Q: What surface of the target does the binder cover?

A: It covers several strands and adjoining loops of the S1 motif domain of polyribonucleotide nucleotidyltransferase from Endomicrobium trichonymphae, a patch that mixes hydrophobic and polar side chains. The binder is a nanobody, which reaches it with CDR2 and CDR3. All structures and binding outcomes here are computed rather than measured.

Q: These are the starting sequences, each numbered sequentially rather than by an antibody scheme.

Target: GKIYKSRVTKIMAFGAFAEILPGKEGLIHISQLSNRHTKRVEDVVKEGDEVKVKVIEIDKQGRINLSIK

Nanobody: QVQLVESGGGLVQAGDSLRLSCAASGRTSSLKAMAWFRQAPGKEREFVAAIQLSSGKTYYADSVRGRFTISKDNAKNTVNLRMNSLKSEDTAIYYCAASRYFIWDVEDFEDLVDYWGQGTQVTVSS

Computed backbone of the complex, before any changes:
């Protein structure tokens, strides 16, 4: 649930990767980019954008799930 | 900076087994995943197998599932690809790949690769 200032590092069809701490990236899934349905990730964010994100889950593999919401 | 060095390639007969190794050196603590890709003459590079370094979870292309096994050493800086029941269709240059990103979708993983090895030739003769 912790909130981080992040930087978008990579855009994929399924979401955007964002760095929350040095060497720590999470994924903002396309469904987590806004409260509305997002058709394309690049309509909401671009590489290099600074965005405030919340950590919503860290799964069993250690993958960090992020949300802009 | 990470360097990847493949070894173990060669010429073998159909039905044989071969083991490829990939040693990672440099700033390897940032790596989250390692993988093997291959490229046959005249074809696009294709995904073969991958491993999530923290969990050990593995992923395989359908064409190699059941025949190839990716594994890591406990040191997590070396991954191996054991290739059993080799076919002429497996002839290719095999590339080691590494990423600072976790694997989320194997179909898109190639775009997340940060480091590539130089490749090792595997040739399967009939």
């Amino acid at each position: 649930g912790k909130i981080y200032k992040s930087r978008v590092t990579k855009i994929m069809a399924f979401g955007a990767f964002a760095e929350i701490l040095p060497g720590k990236e999470g994924l903002i899934h396309i469904s987590q980019l806004s409260n509305r349905h997002t058709k394309r990730v690049e309509d909401v964010v671009k590489e290099g954008d600074e965005v405030k994100v919340k950590v919503i889950e860290i799964d069993k593999q250690g993958r960090i799930n992020l949300s802009i919401k | 900076q990470v360097q990847l060095v493949e070894s173990g390639g060669g010429l073998v007969q159909a039905g044989d087994s071969l083991r490829l190794s990939c040693a990672a050196s440099g700033r390897t603590s940032s790596l989250k995943a390692m993988a093997w890709f291959r490229q046959a003459p005249g074809k696009e590079r294709e995904f073969v197998a991958a491993i999530q370094l923290s969990s050990g979870k593995t992923y395989y292309a359908d064409s190699v599932r059941g025949r190839f096994t990716i594994s890591k050493d406990n040191a997590k800086n070396t991954v191996n690809l054991r290739m059993n029941s080799l076919k002429s269709e497996d002839t290719a240059i095999y590339y080691c790949a590494a990423s600072r990103y976790f694997i989320w979708d194997v179909e898109d993983f190639e775009d997340l690769v940060d480091y590539w090895g130089q490749g090792t030739q595997v040739t399967v003769s009939s």

The starting nanobody is the current lead until a mutation improves on it. What does L112→W do in its CDR3?

A: The predicted effect is negative. L112 rests against the target's K10, M12 and F17, whereas the tryptophan variant yields no reliable binding arrangement. The larger ring may be hard to accommodate there.

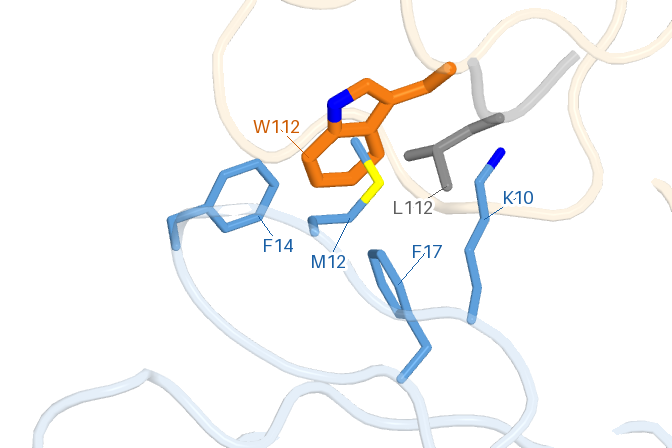
L112→W near the target's K10, M12, F14 and F17, with the old side chain gray, the new one orange and target residues blue. Throughout, dashed lines are the polar contacts of just the one model drawn; the description keeps to bonds found in a majority of the models.

Q: How does Y101→Q, also in CDR3, fare?

A: It ranks worse than the current lead. The tyrosine hydrogen-bonds to the target's T9 and lies against K10, F17 and E25. With glutamine, the complex cannot be placed with confidence. A shorter, neutral side chain perhaps offers too little to replace those contacts.

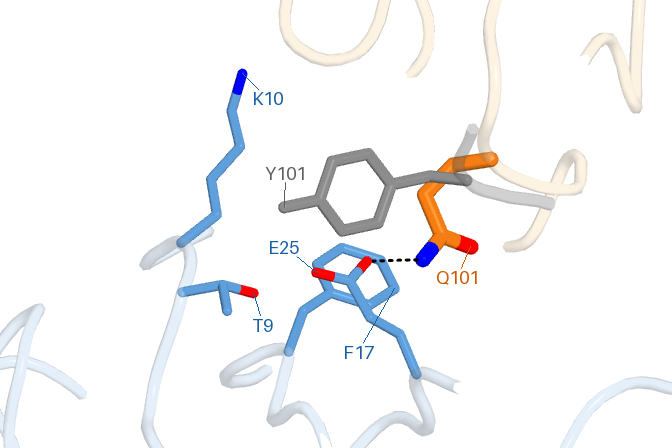
Y101→Q beside the target's T9, K10, F17 and E25.

Q: What about Y59→R in CDR2?

A: This mutation is expected to hurt. Y59 forms a hydrogen bond with the target's Q61. The arginine variant has no dependable modelled arrangement, so the cause is uncertain, though a positive charge near the target's R63 could be unwelcome.

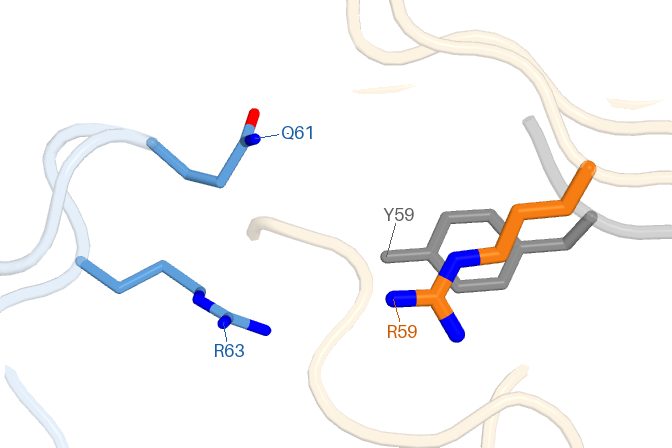
Y59→R with the target's Q61 and R63.

Q: Back in CDR3, what comes of W104→Y?

A: It scores below the current lead. W104 spreads across the target's F14, F17, L27, R63, I64 and N65, a largely hydrophobic bed for its double ring. The tyrosine variant does not settle convincingly on the target, which suggests that a single ring covers too little.

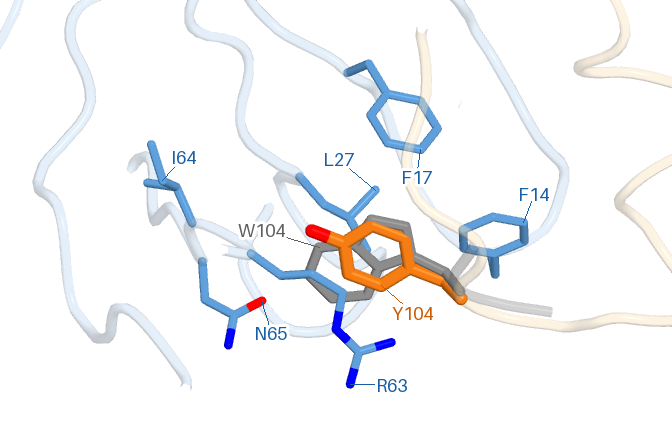
W104→Y among the target's F14, F17, L27, R63, I64 and N65.

Q: And F102→P, in the same loop?

A: It is predicted to be neutral, so the current lead stays. Phenylalanine touches the target's G62 and R63, while proline keeps only R63. The binder's W104 also loses touch with the target's I64. The aromatic ring at 102 therefore seems dispensable.

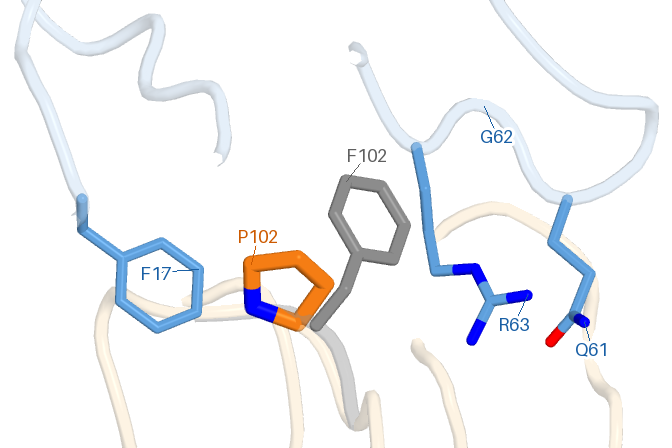
F102→P near the target's F17, Q61, G62 and R63.

Q: What happens with Y59→M?

A: It ranks about level with the current lead and is not kept. Methionine gives up the hydrogen bond to the target's Q61 and makes no lasting contact, while the binder's K57 comes to rest against Q61. Since that bond can go, arginine's penalty probably comes from something it introduces.

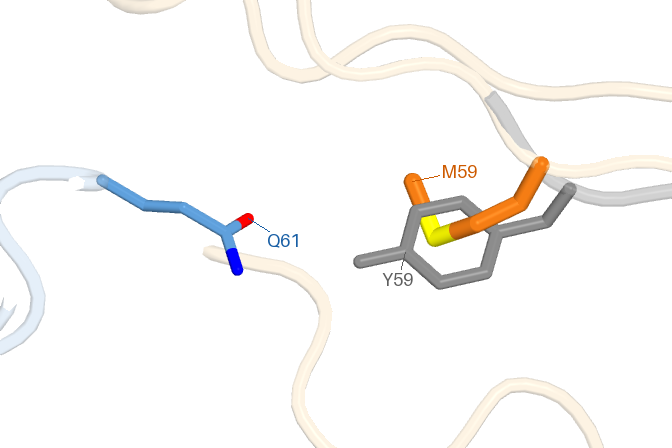
Y59→M with the target's Q61.

Q: How does the trial with W104→T turn out?

A: The mutation is predicted to be deleterious. Small, polar threonine cannot span the surface that tryptophan covers around the target's F14, F17 and L27, and no trustworthy complex emerges. Together with the tyrosine result, this points to a need for a broad hydrophobic face.

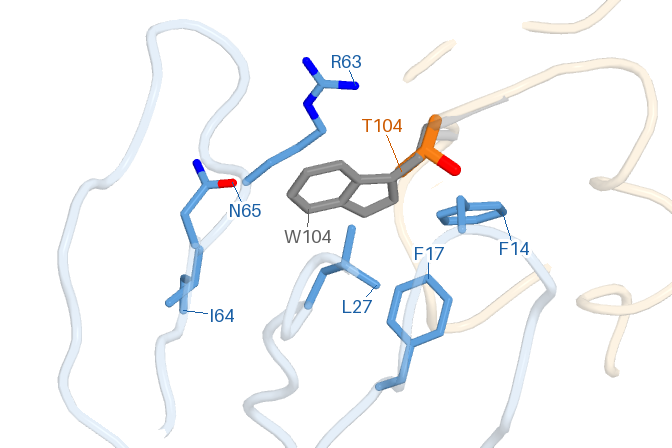
W104→T, with the variant laid onto the earlier design's pose, among the target's F14, F17, L27, R63, I64 and N65.

Q: What does S55→V do in CDR2?

A: It scores above the current lead and replaces it. Serine and valine both lie against the target's Q61, so no new contact explains the gain. Valine's branched, nonpolar side chain may simply fit more snugly along the glutamine.

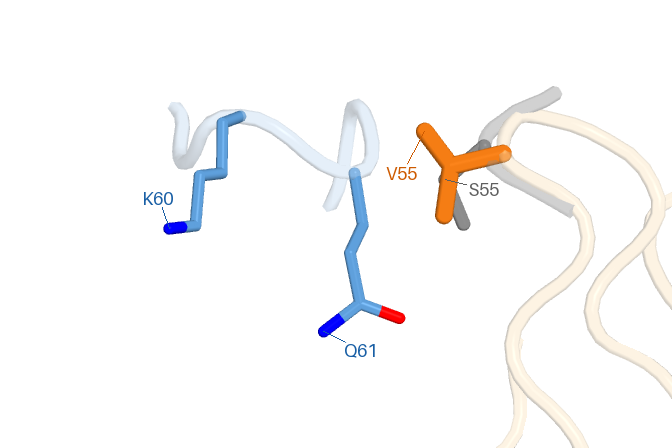
S55→V beside the target's K60 and Q61.

Q: With V55 in place, what is the effect of Y101→R?

A: The predicted effect is positive, and this variant becomes the current lead. Arginine loses tyrosine's hydrogen bond to the target's T9, but still lies against K10 and F17 and forms a salt bridge with E25. Elsewhere, the binder's W104 loses contact with the target's I64, and the binder's D111 loses its backbone hydrogen bond to K10. The charge pairing apparently outweighs these losses.

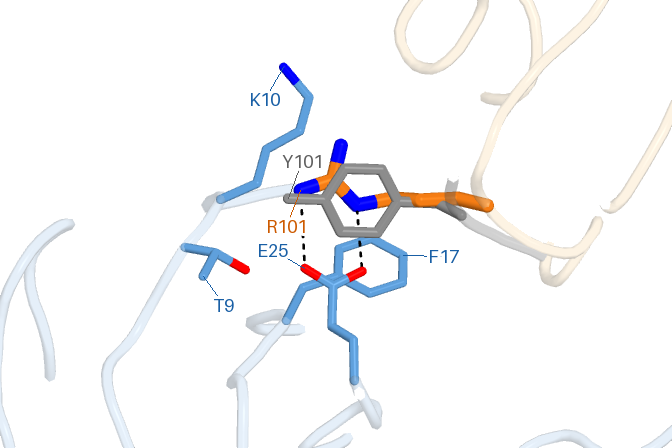
Y101→R with the target's T9, K10, F17 and E25.

Q: What about D108→Y in CDR3?

A: It is expected to help and is carried forward with V55 and R101. Aspartate touches the target's F14, whereas tyrosine reaches both A13 and F14, and the binder's W104 regains the target's I64. An aromatic ring plausibly suits this nonpolar loop better than a carboxylate, which prefers water.

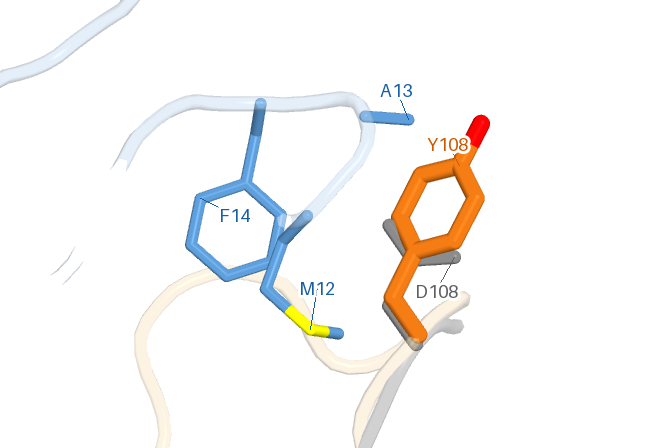
D108→Y near the target's M12, A13 and F14.

Q: How does R100→K, also in CDR3, compare?

A: It scores about the same as the current lead, which keeps its arginine. Neither side chain makes a persistent contact with the target, and both are positive, so the swap probably changes little at the interface.

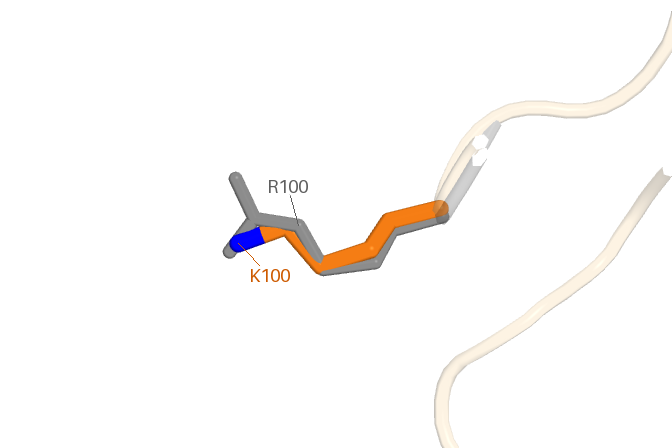
R100→K, with no target residue close enough to be drawn.

Q: What if R101→Y restores the original residue?

A: That ranks worse, and R101 stays. Tyrosine recovers the hydrogen bond to the target's T9 and touches K10, F17 and E25, but cannot form the salt bridge. This supports the inference that pairing with E25 is worth more than bonding to T9.

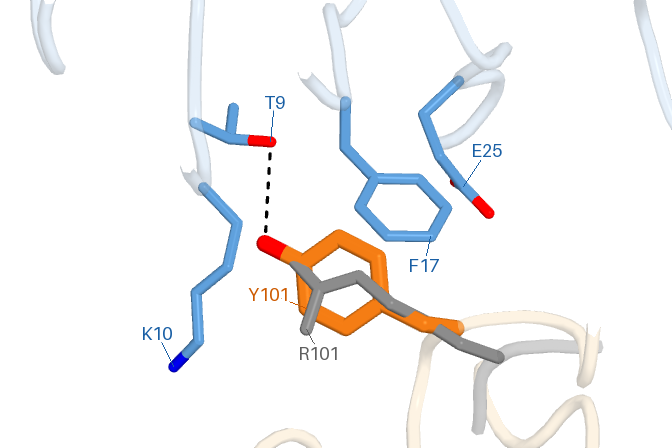
R101→Y beside the target's T9, K10, F17 and E25.

Q: And R101→S?

A: It scores far below the current lead. Serine only grazes the target's E25, giving up both the salt bridge and the packing against K10 and F17. The binder's Y108 picks up the target's M12, and the binder's D111 regains its backbone bond to K10, but these evidently do not compensate. Reach seems to matter here as well as charge.

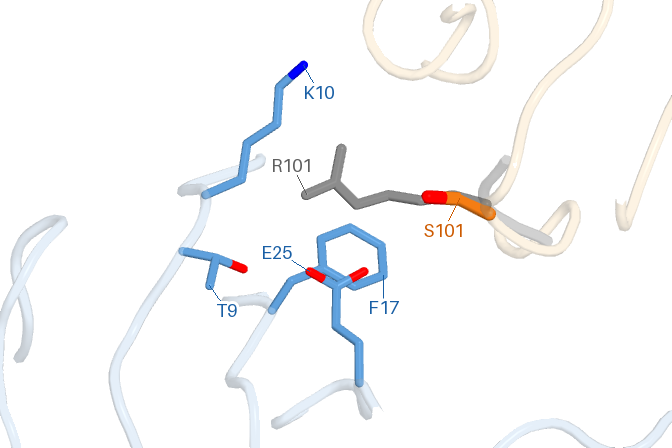
R101→S with the target's T9, K10, F17 and E25.

Q: What does Y108→F change?

A: The predicted effect is neutral, and tyrosine is retained. Phenylalanine sits against the target's A13 and F14 just as tyrosine does. That suggests the ring supplies the benefit and the hydroxyl adds little.

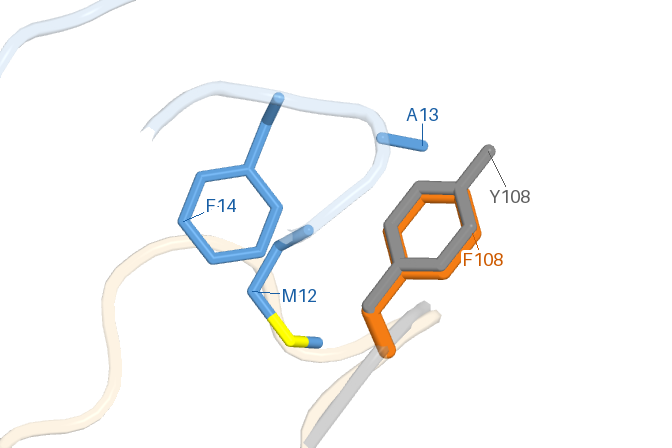
Y108→F near the target's M12, A13 and F14.

Q: In CDR2, how does Q52→E fare?

A: This mutation is predicted to be deleterious. Glutamine both touches the target's Q61 and hydrogen-bonds to it, while glutamate keeps only the touch. The binder's W104 also slips away from the target's I64. Glutamate is similar in shape but lacks the amide's hydrogen-bond donor, which may account for the lost bond.

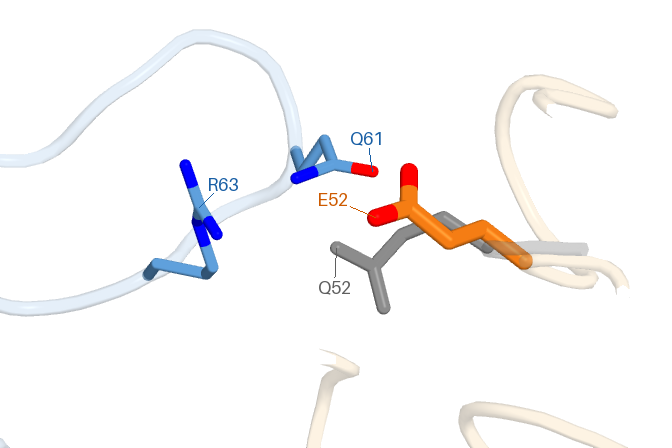
Q52→E with the target's Q61 and R63.

Q: What is the outcome of R101→W?

A: It ranks far worse than the current lead. Arginine packs against the target's K10 and F17 and pairs with E25, whereas the tryptophan variant gives no credible bound arrangement. Its rigid, uncharged ring cannot form the salt bridge and may fit poorly, so size alone seems insufficient.

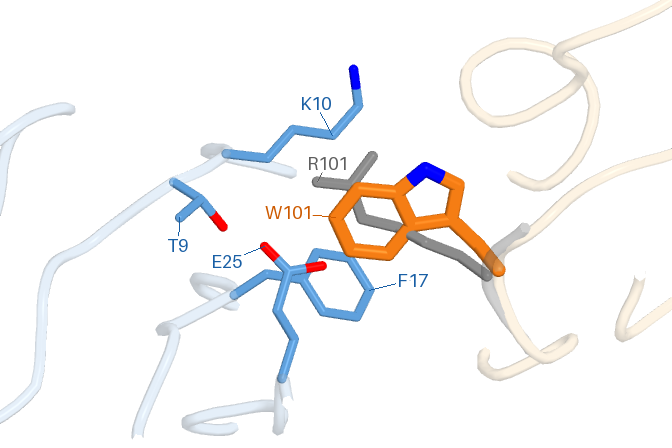
R101→W among the target's T9, K10, F17 and E25.

Q: What does L112→W do now that the binder carries V55, R101 and Y108?

A: It is expected to hurt badly, so leucine stays. This time a bound arrangement is modelled, in which tryptophan keeps leucine's contacts with the target's K10, M12 and F17 and adds F14. Those contacts do not explain the drop. Crowding is one possibility, consistent with the same mutation's penalty in the starting nanobody.

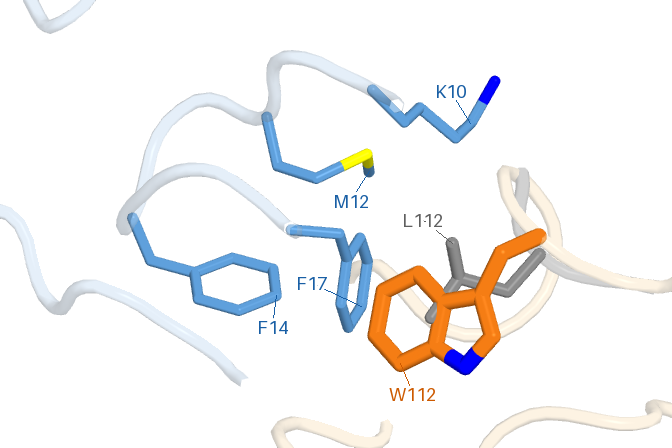
L112→W beside the target's K10, M12, F14 and F17.

Q: Which design comes out best overall?

A: The nanobody carrying S55→V + Y101→R + D108→Y ranks far better than the start, and its predicted interface is moderately confident.

Its sequence is: QVQLVESGGGLVQAGDSLRLSCAASGRTSSLKAMAWFRQAPGKEREFVAAIQLSVGKTYYADSVRGRFTISKDNAKNTVNLRMNSLKSEDTAIYYCAASRRFIWDVEYFEDLVDYWGQGTQVTVSS

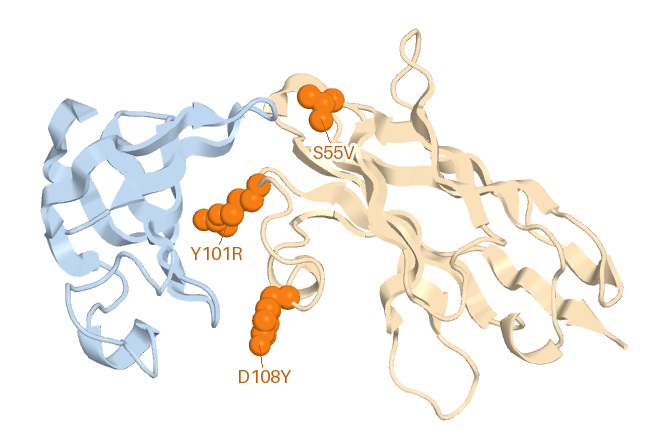
The whole final complex, with the target pale blue, the binder pale orange and the side chains that differ from the start as orange spheres.

Q: What does this target want from a binder?

A: The predictions favor a hydrophobic CDR3 core with well-placed polar partners around it. The binder's W104 covers the patch around the target's F14, F17 and L27, and L112 fits against K10, M12 and F17. Position 108 favors an aromatic ring, tyrosine or phenylalanine, against the target's A13 and F14. Position 101 favors arginine, long enough to lie along the target's K10 and F17 and charged to pair with E25. The backbone of the binder's I103 also hydrogen-bonds to the target's R63.

CDR2 gathers around the target's Q61, with a neutral amide preferred at 52, valine preferred over serine at 55, and S54 bonding to the target's backbone. The binder tolerates methionine at 59, lysine at 100 and proline at 102, without predicted gain.

The predictions disfavor shrinking W104, enlarging L112 to tryptophan, replacing R101 with the uncharged residues tried, and introducing glutamate at 52 or arginine at 59.